The target is an acyl carrier protein from Streptosporangiaceae.

Target sequence: MAEARPTKEDIRREVLEYLAEFTRTPQVLDAPHDVLLSDCGLDSFATFEFVLGLEPRFGIVIDDKHFNARLLRSVDGVVEMVATVHGQAGSGPDRPEPRG

Starting nanobody, numbered sequentially along its chain: QVQLQESGGGLVQAGGSLRLSCAASGTIFSINAMGWYRQAPGKQREWVAGISSNGLTMYADFVKGRFTISRDNAKNTVFLQMNSLKPEDTAVYYCNRVTRRGLGGDVPWGKGTQVTVSS

In silico complex, binder last:
Amino acid sequence: MAEARPTKEDIRREVLEYLAEFTRTPQVLDAPHDVLLSDCGLDSFATFEFVLGLEPRFGIVIDDKHFNARLLRSVDGVVEMVATVHGQAGSGPDRPEPRG
Amino acid sequence: QVQLQESGGGLVQAGGSLRLSCAASGTIFSINAMGWYRQAPGKQREWVAGISSNGLTMYADFVKGRFTISRDNAKNTVFLQMNSLKPEDTAVYYCNRVTRRGLGGDVPWGKGTQVTVSS
Repeated sequence: MAEARPTKEDIRREVLEYLAEFTRTPQVLDAPHDVLLSDCGLDSFATFEFVLGLEPRFGIVIDDKHFNARLLRSVDGVVEMVATVHGQAGSGPDRPEPRG
Repeated sequence: QVQLQESGGGLVQAGGSLRLSCAASGTIFSINAMGWYRQAPGKQREWVAGISSNGLTMYADFVKGRFTISRDNAKNTVFLQMNSLKPEDTAVYYCNRVTRRGLGGDVPWGKGTQVTVSS
């Protein structure tokens, strides 16, 4: 059993904690599932910075194969992406193959 | 440490294209997210596009699909392909490392490369 893999609820808690730290807004911890990152004060650059920080927090690699700009509009979308990437890291290689 | 040299700017007619290059020196290029920024006279420098070390890209809303950021880690180079240029794209363009999660050290800005779009 993969006891090291976090549940979606664990991922959500970590994402919200990180978002509250990133924005300095503790009220984020009580936000609904579908709260928009823009409603938390993130413009596109801040969103990029936020996403970069998910990698070390979850021990994951995020590349363009997993990335969907629509998913990164809301906390729920971020949680879904992290869960997907984290699950694939447990079933396959953690780096892409060279193409060239 | 890391030094940055932008090139590829110039004068171009509206609707035209330019390809900017950013040569980075130093040993940590391949592990950093890189970004393009621009600054028009009298305005604040603003982010244009970013690319992670793993190829994840994001763009400012005003880009609207006109620009493409890419990187060549073997050459320590980041590119910005700019298509459908408009006069409001006129600015000095800069590249730099995207470091944010806190108080990381700054990489000094390069001199930038001037992009001028005439109508």

Nothing here has been tested at the bench; every structure and every effect on binding is computed.

## Trial 1: Met58Ile/Arg101Tyr

We begin with Met58Ile/Arg101Tyr. The binder's Met58, in CDR2, rests against the target's Thr47 and Phe48, while Arg101, in CDR3, just brushes the target's Glu49. Per the model, this pair probably impairs recognition severely. No reliable pose emerges. Branched isoleucine may fit poorly where flexible methionine lay, but we cannot separate the two swaps.

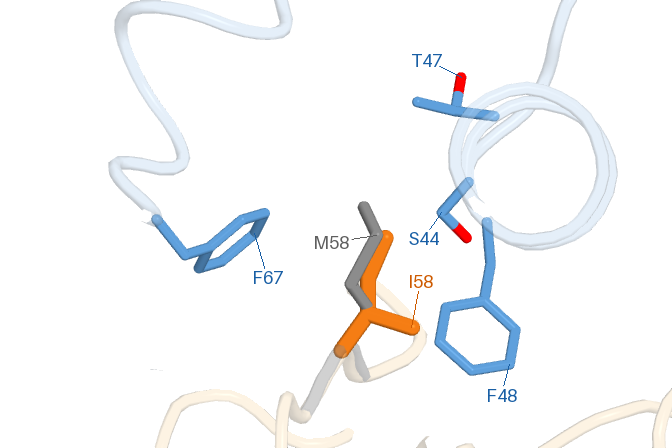
Met58Ile overlaid on the earlier pose near Thr47 and Phe48, with the old side chain gray, the new one orange and target residues blue. Throughout, dashed lines are the polar contacts of just the one model drawn; the description keeps to bonds found in a majority of the models.

## Trial 2: Gly50Met/Ile51Arg

Both of these CDR2 positions graze the target's Phe48. In silico, the variant's affinity falls far below that of the best design so far, still our starting sequence. The model cannot place it with confidence. Methionine may crowd the space glycine leaves, or arginine may disturb the nanobody's own packing.

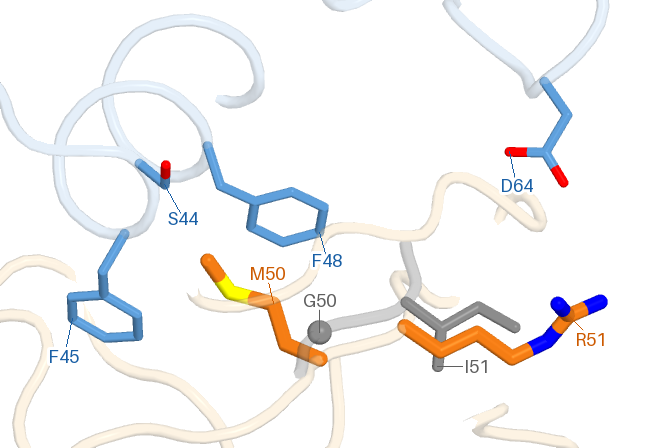
Gly50Met/Ile51Arg, with the target's Phe45 and Phe48.

## Trial 3: Met58Leu

Now the binder's Met58 changes alone, where it meets the target's Thr47 and Phe48. Modelled in complex, the variant is seemingly a much weaker binder, and its pose is uncertain. Leucine is just as greasy, so we can infer that methionine's slender, unbranched shape matters.

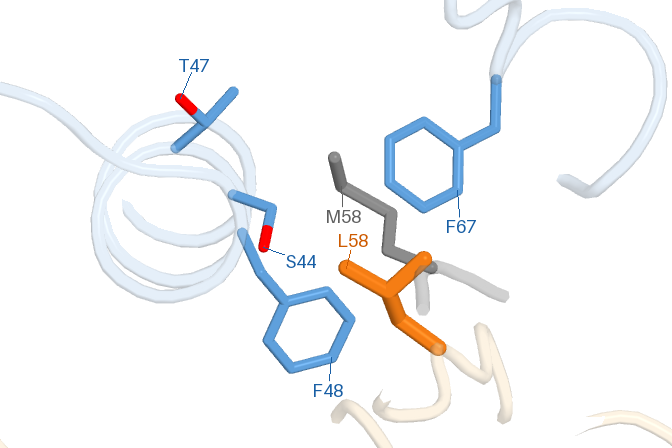
Met58Leu beside the target's Thr47 and Phe48.

## Trial 4: Leu56Glu

Leu56, in the binder's CDR2, leans on the target's Phe67. With glutamate there, predicted affinity is far lower than that of the best design so far. No dependable complex forms. A charged carboxylate is probably a poor partner for that hydrophobic ring.

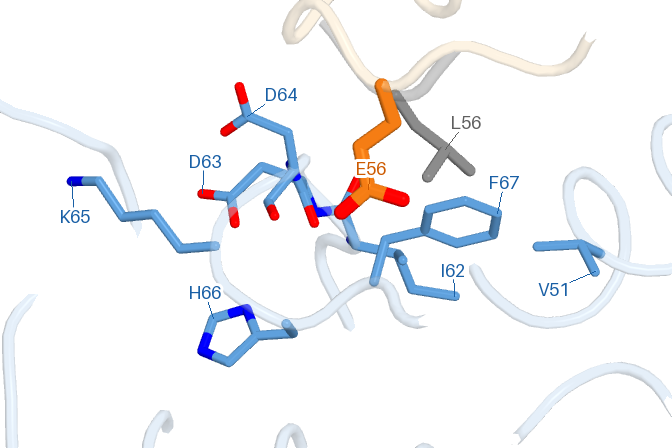
Leu56Glu laid onto the earlier pose, near the target's Val51, Ile62 and Phe67.

## Trial 5: Ile51Thr/Met58Tyr

The binder's Ile51 skims the target's Phe48, and Met58 lies against Thr47 and Phe48. These swaps leave a much weaker binder in the prediction, without a settled pose. A rigid ring may not fit methionine's slot, though threonine could contribute too.

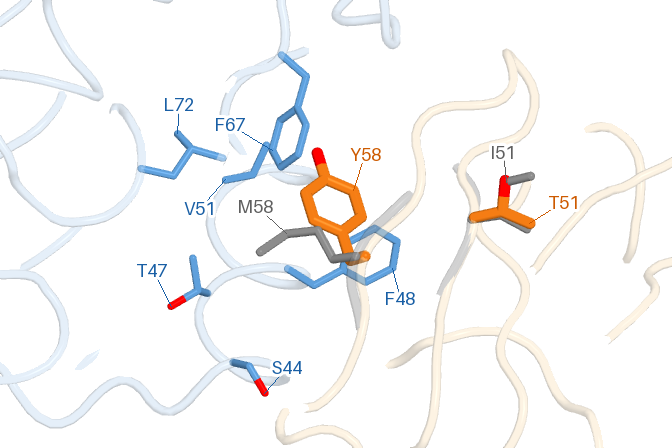
Ile51Thr/Met58Tyr laid onto the earlier pose, by the target's Thr47 and Phe48.

## Trial 6: Met58Ile/Gly104Glu

Here the binder's Met58, on the target's Thr47 and Phe48, changes along with Gly104, a CDR3 residue with no lasting target contact. Basically, the pair pushes computed binding sharply downward. Again the placement is unreliable. Every variant lacking Met58 has fared this way, which points to that position without clearing the glutamate.

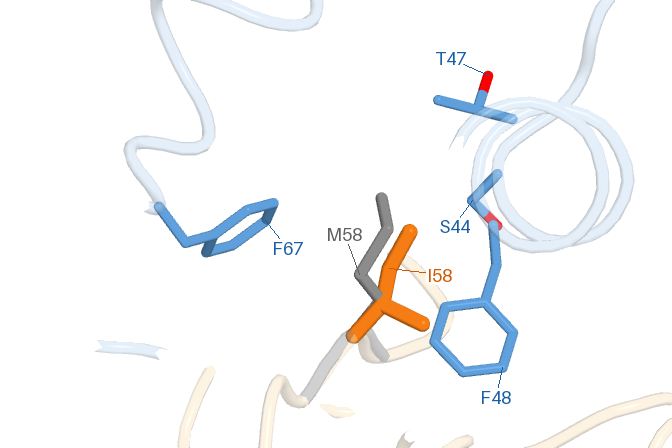
Met58Ile superimposed on the earlier pose, near the target's Thr47 and Phe48.

## Trial 7: Ala33Met/Asn54Lys

Ala33, in the binder's CDR1, nestles against the target's Phe48 and Leu52. Asn54, in CDR2, hydrogen-bonds to the target's Glu55 and touches Asp63. Per the model, the swaps probably do heavy damage to recognition, and no convincing pose remains. Lysine should suit those acidic neighbours, so crowding by methionine is the likelier explanation.

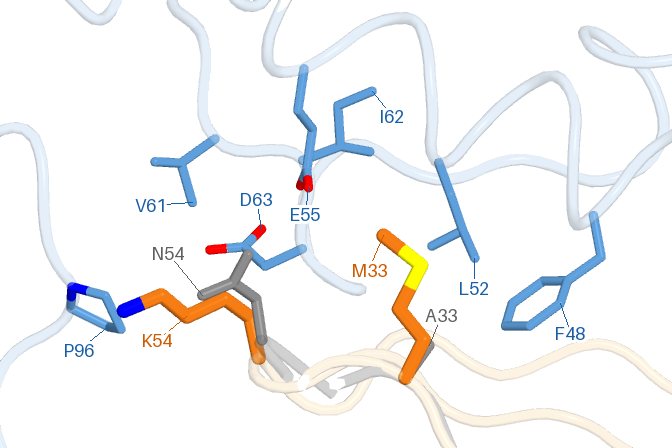
Ala33Met/Asn54Lys superimposed on the earlier pose, with the target's Phe48, Leu52, Glu55 and Asp63.

## Trial 8: Asn54Asp/Gly55Ala

The binder's Asn54 has its hydrogen bond to the target's Glu55, and neighbouring Gly55 grazes the target's Asp64. In silico, affinity declines relative to the best design so far. Aspartate touches the target's Val61 and Asp63 but brings a negative charge close to Glu55, while alanine still only grazes Asp64. Repulsion is the plausible cost.

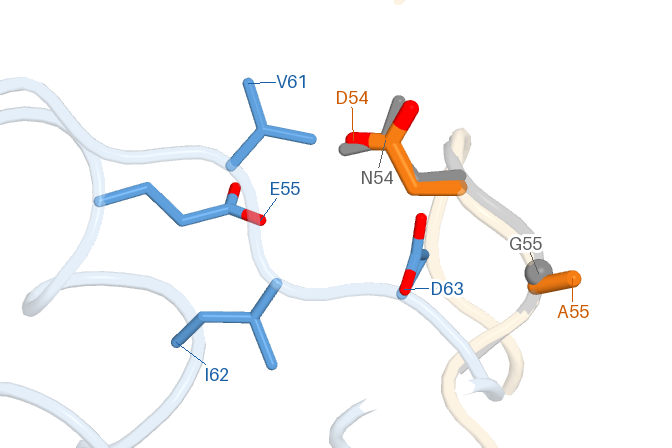
Asn54Asp/Gly55Ala near the target's Glu55, Val61 and Asp63.

## Trial 9: Ser52Asp/Leu56Phe

Ser52, in the binder's CDR2, lightly touches the target's Phe48, Leu52 and Ile62, and Leu56 rests on Phe67. The modelled variant is seemingly a weaker binder, with no trustworthy pose. Burying aspartate among hydrophobic residues could be expensive, and might mask whatever phenylalanine does.

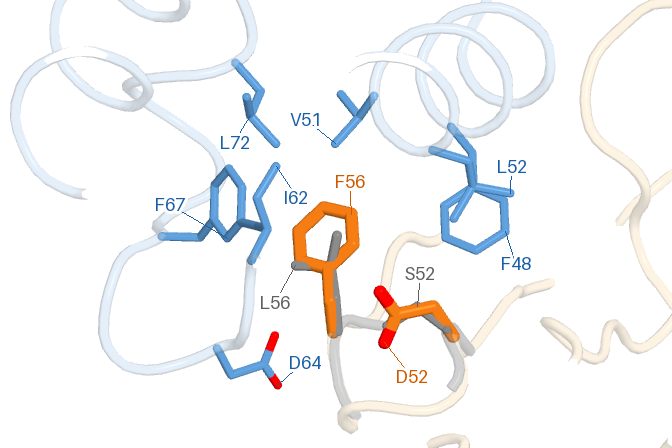
Ser52Asp/Leu56Phe among the target's Phe48, Leu52, Ile62 and Phe67.

## Trial 10: Asn54Tyr/Thr57Asp

These swaps replace the binder's Asn54, bonded to the target's Glu55, and Thr57, which skims the target's Phe67. Predicted affinity seems about the same, and the starting design stays. Tyrosine gives up the hydrogen bond and lies against the target's Val61; aspartate makes no persistent contact. The new packing may offset the lost bond.

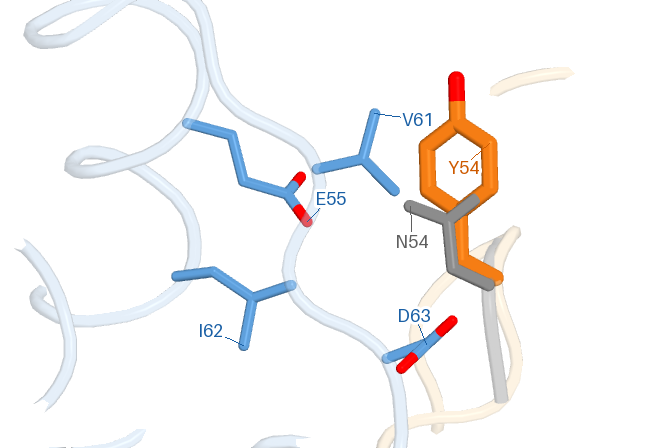
Asn54Tyr beside the target's Glu55 and Val61.

## Trial 11: Ser52Leu

We return to the binder's Ser52 and its faint contacts with the target's Phe48, Leu52 and Ile62. Leucine leaves the nanobody a far weaker binder by prediction, with no clear placement. Its chemistry matches those neighbours, so the trouble is probably lack of room.

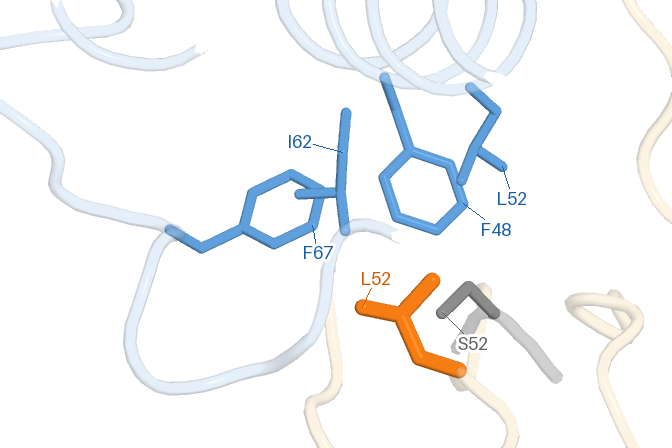
Ser52Leu amid the target's Phe48, Leu52 and Ile62.

## Trial 12: Gly55Pro

The binder's Gly55 makes only glancing contact with the target's Asp64. Proline pushes computed binding upward, and this becomes the best design so far. Pro55 and Asp64 share a hydrogen bond between their backbones. The binder's Asn54 now touches the target's Ile62 and bonds to its backbone, and Leu56 reaches Phe48. Proline probably stiffens CDR2 in a shape that suits the target's loop.

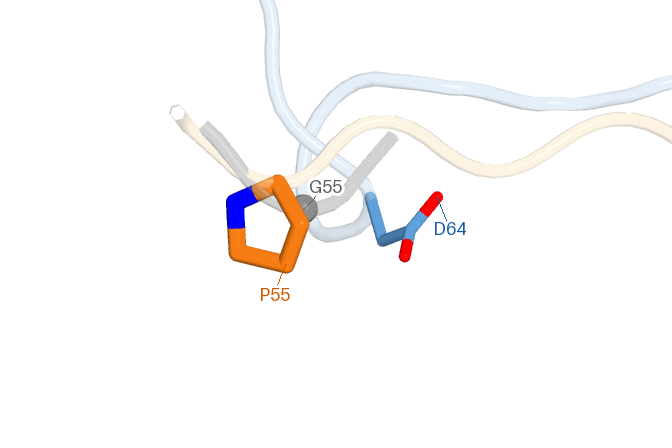
Gly55Pro next to the target's Asp64.

## Trial 13: Val98Asn

Val98, in the binder's CDR3, sits against the target's Phe45, Phe48 and Leu52. Per the model, asparagine probably impairs recognition relative to the Pro55 design. It keeps only Phe48. The binder's Ala33 also loses Phe48 and Leu52, and Leu56 loses Val51, although the binder's Asp61 gains a hydrogen bond to the target's Ser44. A polar amide apparently loosens this hydrophobic cluster.

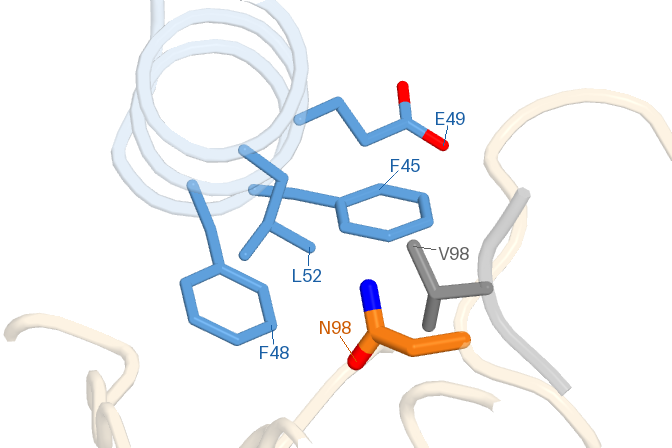
Val98Asn facing the target's Phe45, Phe48 and Leu52.

## Trial 14: Asn54Arg/Leu56Trp

In the Pro55 design, Asn54 bonds to the target's Glu55 and Ile62 backbone, while Leu56 contacts Phe48, Val51, Ile62, Asp63 and Phe67. In silico, affinity improves, and both swaps carry forward.

Arginine forms a salt bridge with Glu55. Tryptophan lets go of Asp63, adds the target's Leu52 and takes over the bond to Ile62's backbone. The binder's Asp61 gains a bond to the target's Ser44, while Pro55 and Thr57 lose theirs to Asp64. Matched charge and a broader hydrophobic face could both help; we cannot divide the credit.

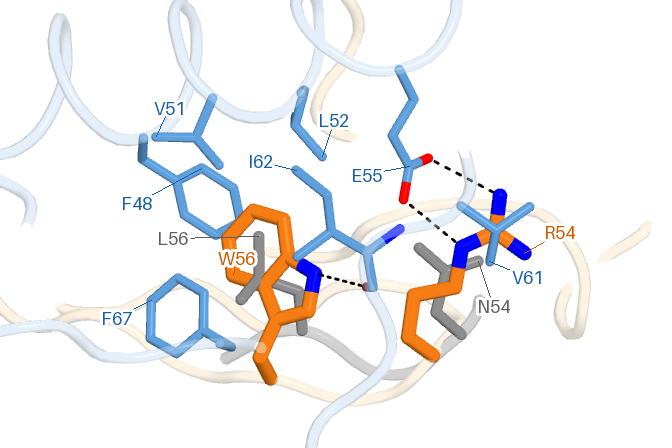
Asn54Arg/Leu56Trp with the target's Phe48, Leu52, Glu55, Ile62 and Phe67.

## Trial 15: Ile51Val/Arg54Thr

The binder's Ile51 grazes the target's Phe48, and Arg54 holds the salt bridge to Glu55. Modelled in complex, this variant seems no different as a binder, so we keep the previous design. Valine still grazes Phe48. Threonine loses the bridge but bonds to the target's Ile62 backbone in place of Trp56. The binder's Pro55 regains its bond to Asp64, Arg101 pairs with the target's Glu49, and Asp61 releases Ser44. These exchanges may cancel, suggesting that the Glu55 bridge is replaceable.

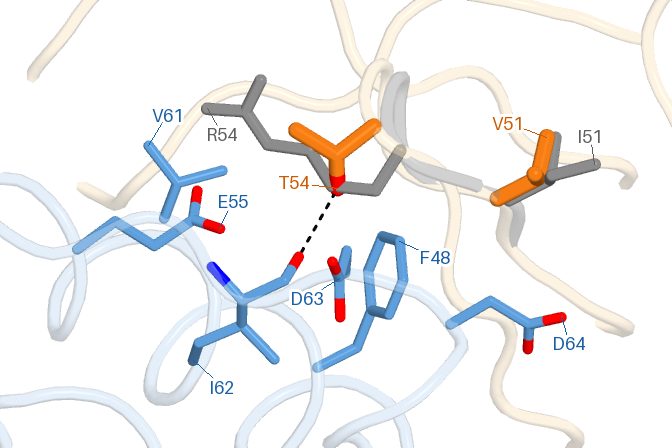
Ile51Val/Arg54Thr near the target's Phe48, Glu55, Val61 and Ile62.

## Trial 16: Gly50Tyr

The binder's Gly50 lies just within reach of the target's Phe48. With tyrosine, computed affinity is far lower than that of the best design so far, and the pose is unresolved. As with methionine earlier, there seems to be no space for a large side chain.

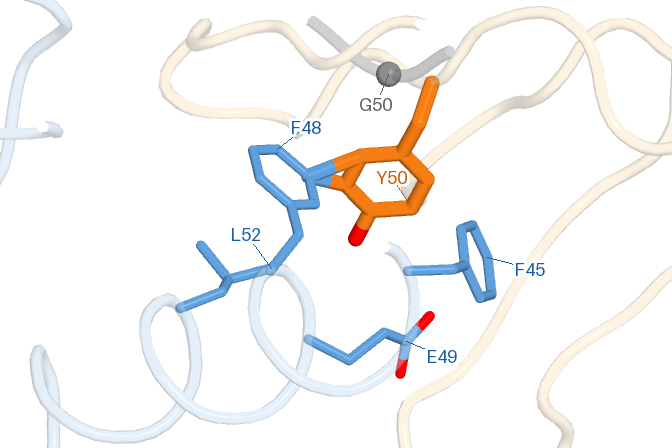
Gly50Tyr by the target's Phe45, Phe48 and Leu52.

## Trial 17: Ile31Ser/Arg100Ser

Ile31, in the binder's CDR1, has no regular target contact, and Arg100, in CDR3, lies on the target's Gly53. The swaps leave a stronger predicted binder, and both are kept. Ser31 remains out of contact, but Ser100 hydrogen-bonds to the target's Tyr18 and Glu49 backbone and touches Leu52. The binder's Asp61 loses its bond to Ser44. A small hydroxyl probably lets CDR3 settle closer, though Ser31 might help indirectly.

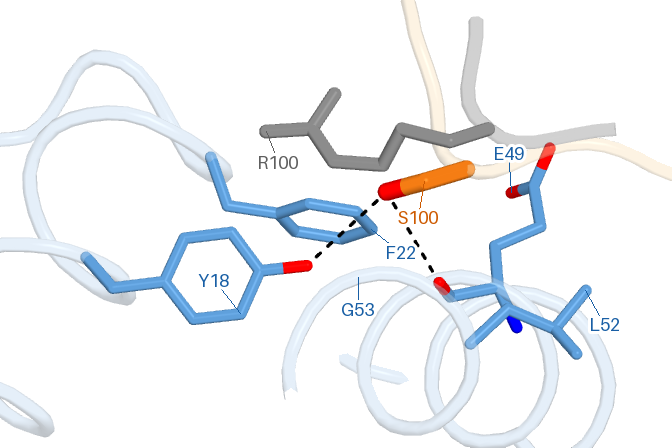
Arg100Ser with the target's Tyr18, Glu49, Leu52 and Gly53.

## Trial 18: Pro55Gly/Arg101Glu

The binder's Pro55 now only skims the target's Asp64. Arg101 rests on the target's Phe22, bonds to its backbone and forms a salt bridge with Glu49. Basically, this pair pushes predicted binding downward. Glycine still skims Asp64, glutamate merely brushes Glu49, and the binder's Arg54 loses its bridge to Glu55. New contacts, from the binder's Arg54 to Ile62, Asp61 to Ser44 and Leu103 to Phe45, do not compensate. Charge reversal and a looser CDR2 may both be responsible.

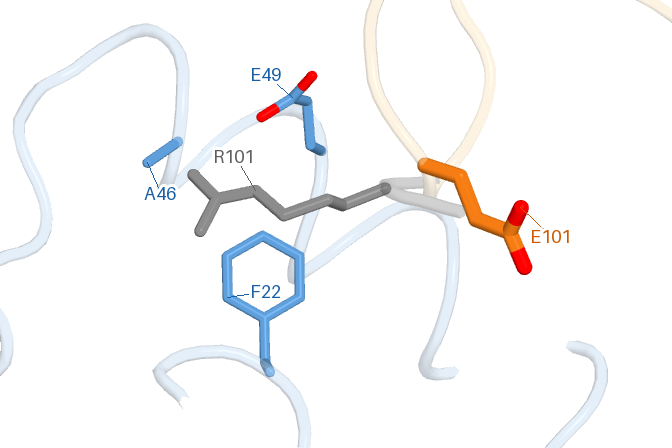
Arg101Glu near the target's Phe22 and Glu49.

## Trial 19: Ala33Leu/Arg101Glu

The binder's Ala33 sits against the target's Phe48 and Leu52, and Arg101 engages Phe22 and Glu49. Per the model, these swaps probably impair recognition drastically, leaving no credible pose. The previous variant kept a pose despite Glu101, so leucine probably adds a clash where alanine just fits.

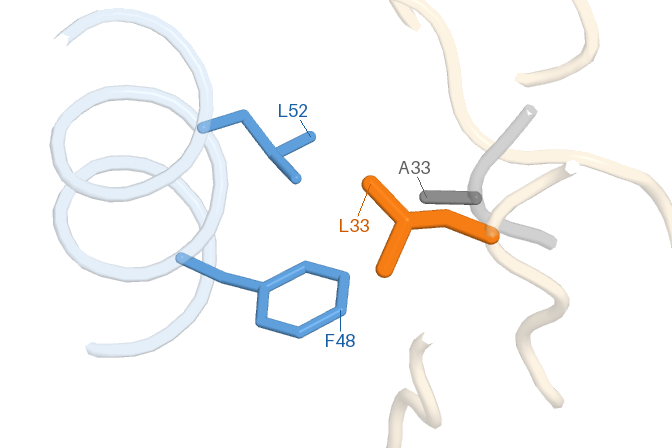
Ala33Leu against the target's Phe48 and Leu52.

## What this target wants

The best design overall comes from trial 17 and carries Ile31Ser/Asn54Arg/Gly55Pro/Leu56Trp/Arg100Ser. It is predicted to bind far better than the start, with a confidently modelled interface.

Final sequence: QVQLQESGGGLVQAGGSLRLSCAASGTIFSSNAMGWYRQAPGKQREWVAGISSRPWTMYADFVKGRFTISRDNAKNTVFLQMNSLKPEDTAVYYCNRVTSRGLGGDVPWGKGTQVTVSS

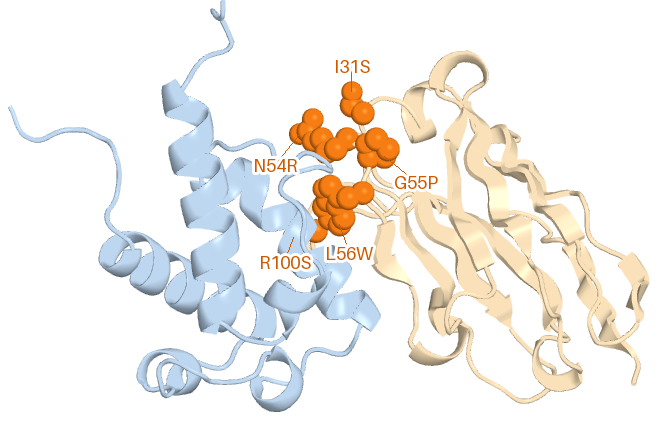
The whole final complex, with the target pale blue, the binder pale orange and side chains that differ from the start as orange spheres.

The predictions favor a close hydrophobic fit around the target's Phe45, Phe48 and Leu52, extending to Ile62 and Phe67. On the binder, that means small Ala33, nonpolar Val98, broad Trp56 and flexible Met58, supported by framework residues Tyr37 and Trp47, which were never varied.

Around that core, they favor proline at binder position 55, probably to shape CDR2, a small hydrogen-bonding Ser100 toward the target's Tyr18, and a positive Arg101 toward Phe22 and Glu49. Position 54 is more forgiving: arginine pairs with the target's Glu55, but variants with tyrosine or threonine hold their ground.

The predictions argue against bulk at binder positions 33, 50 and 52, replacing Met58, a polar amide at 98, and negative charge at 52, 54, 56 or 101, although several of these lessons rest on paired swaps.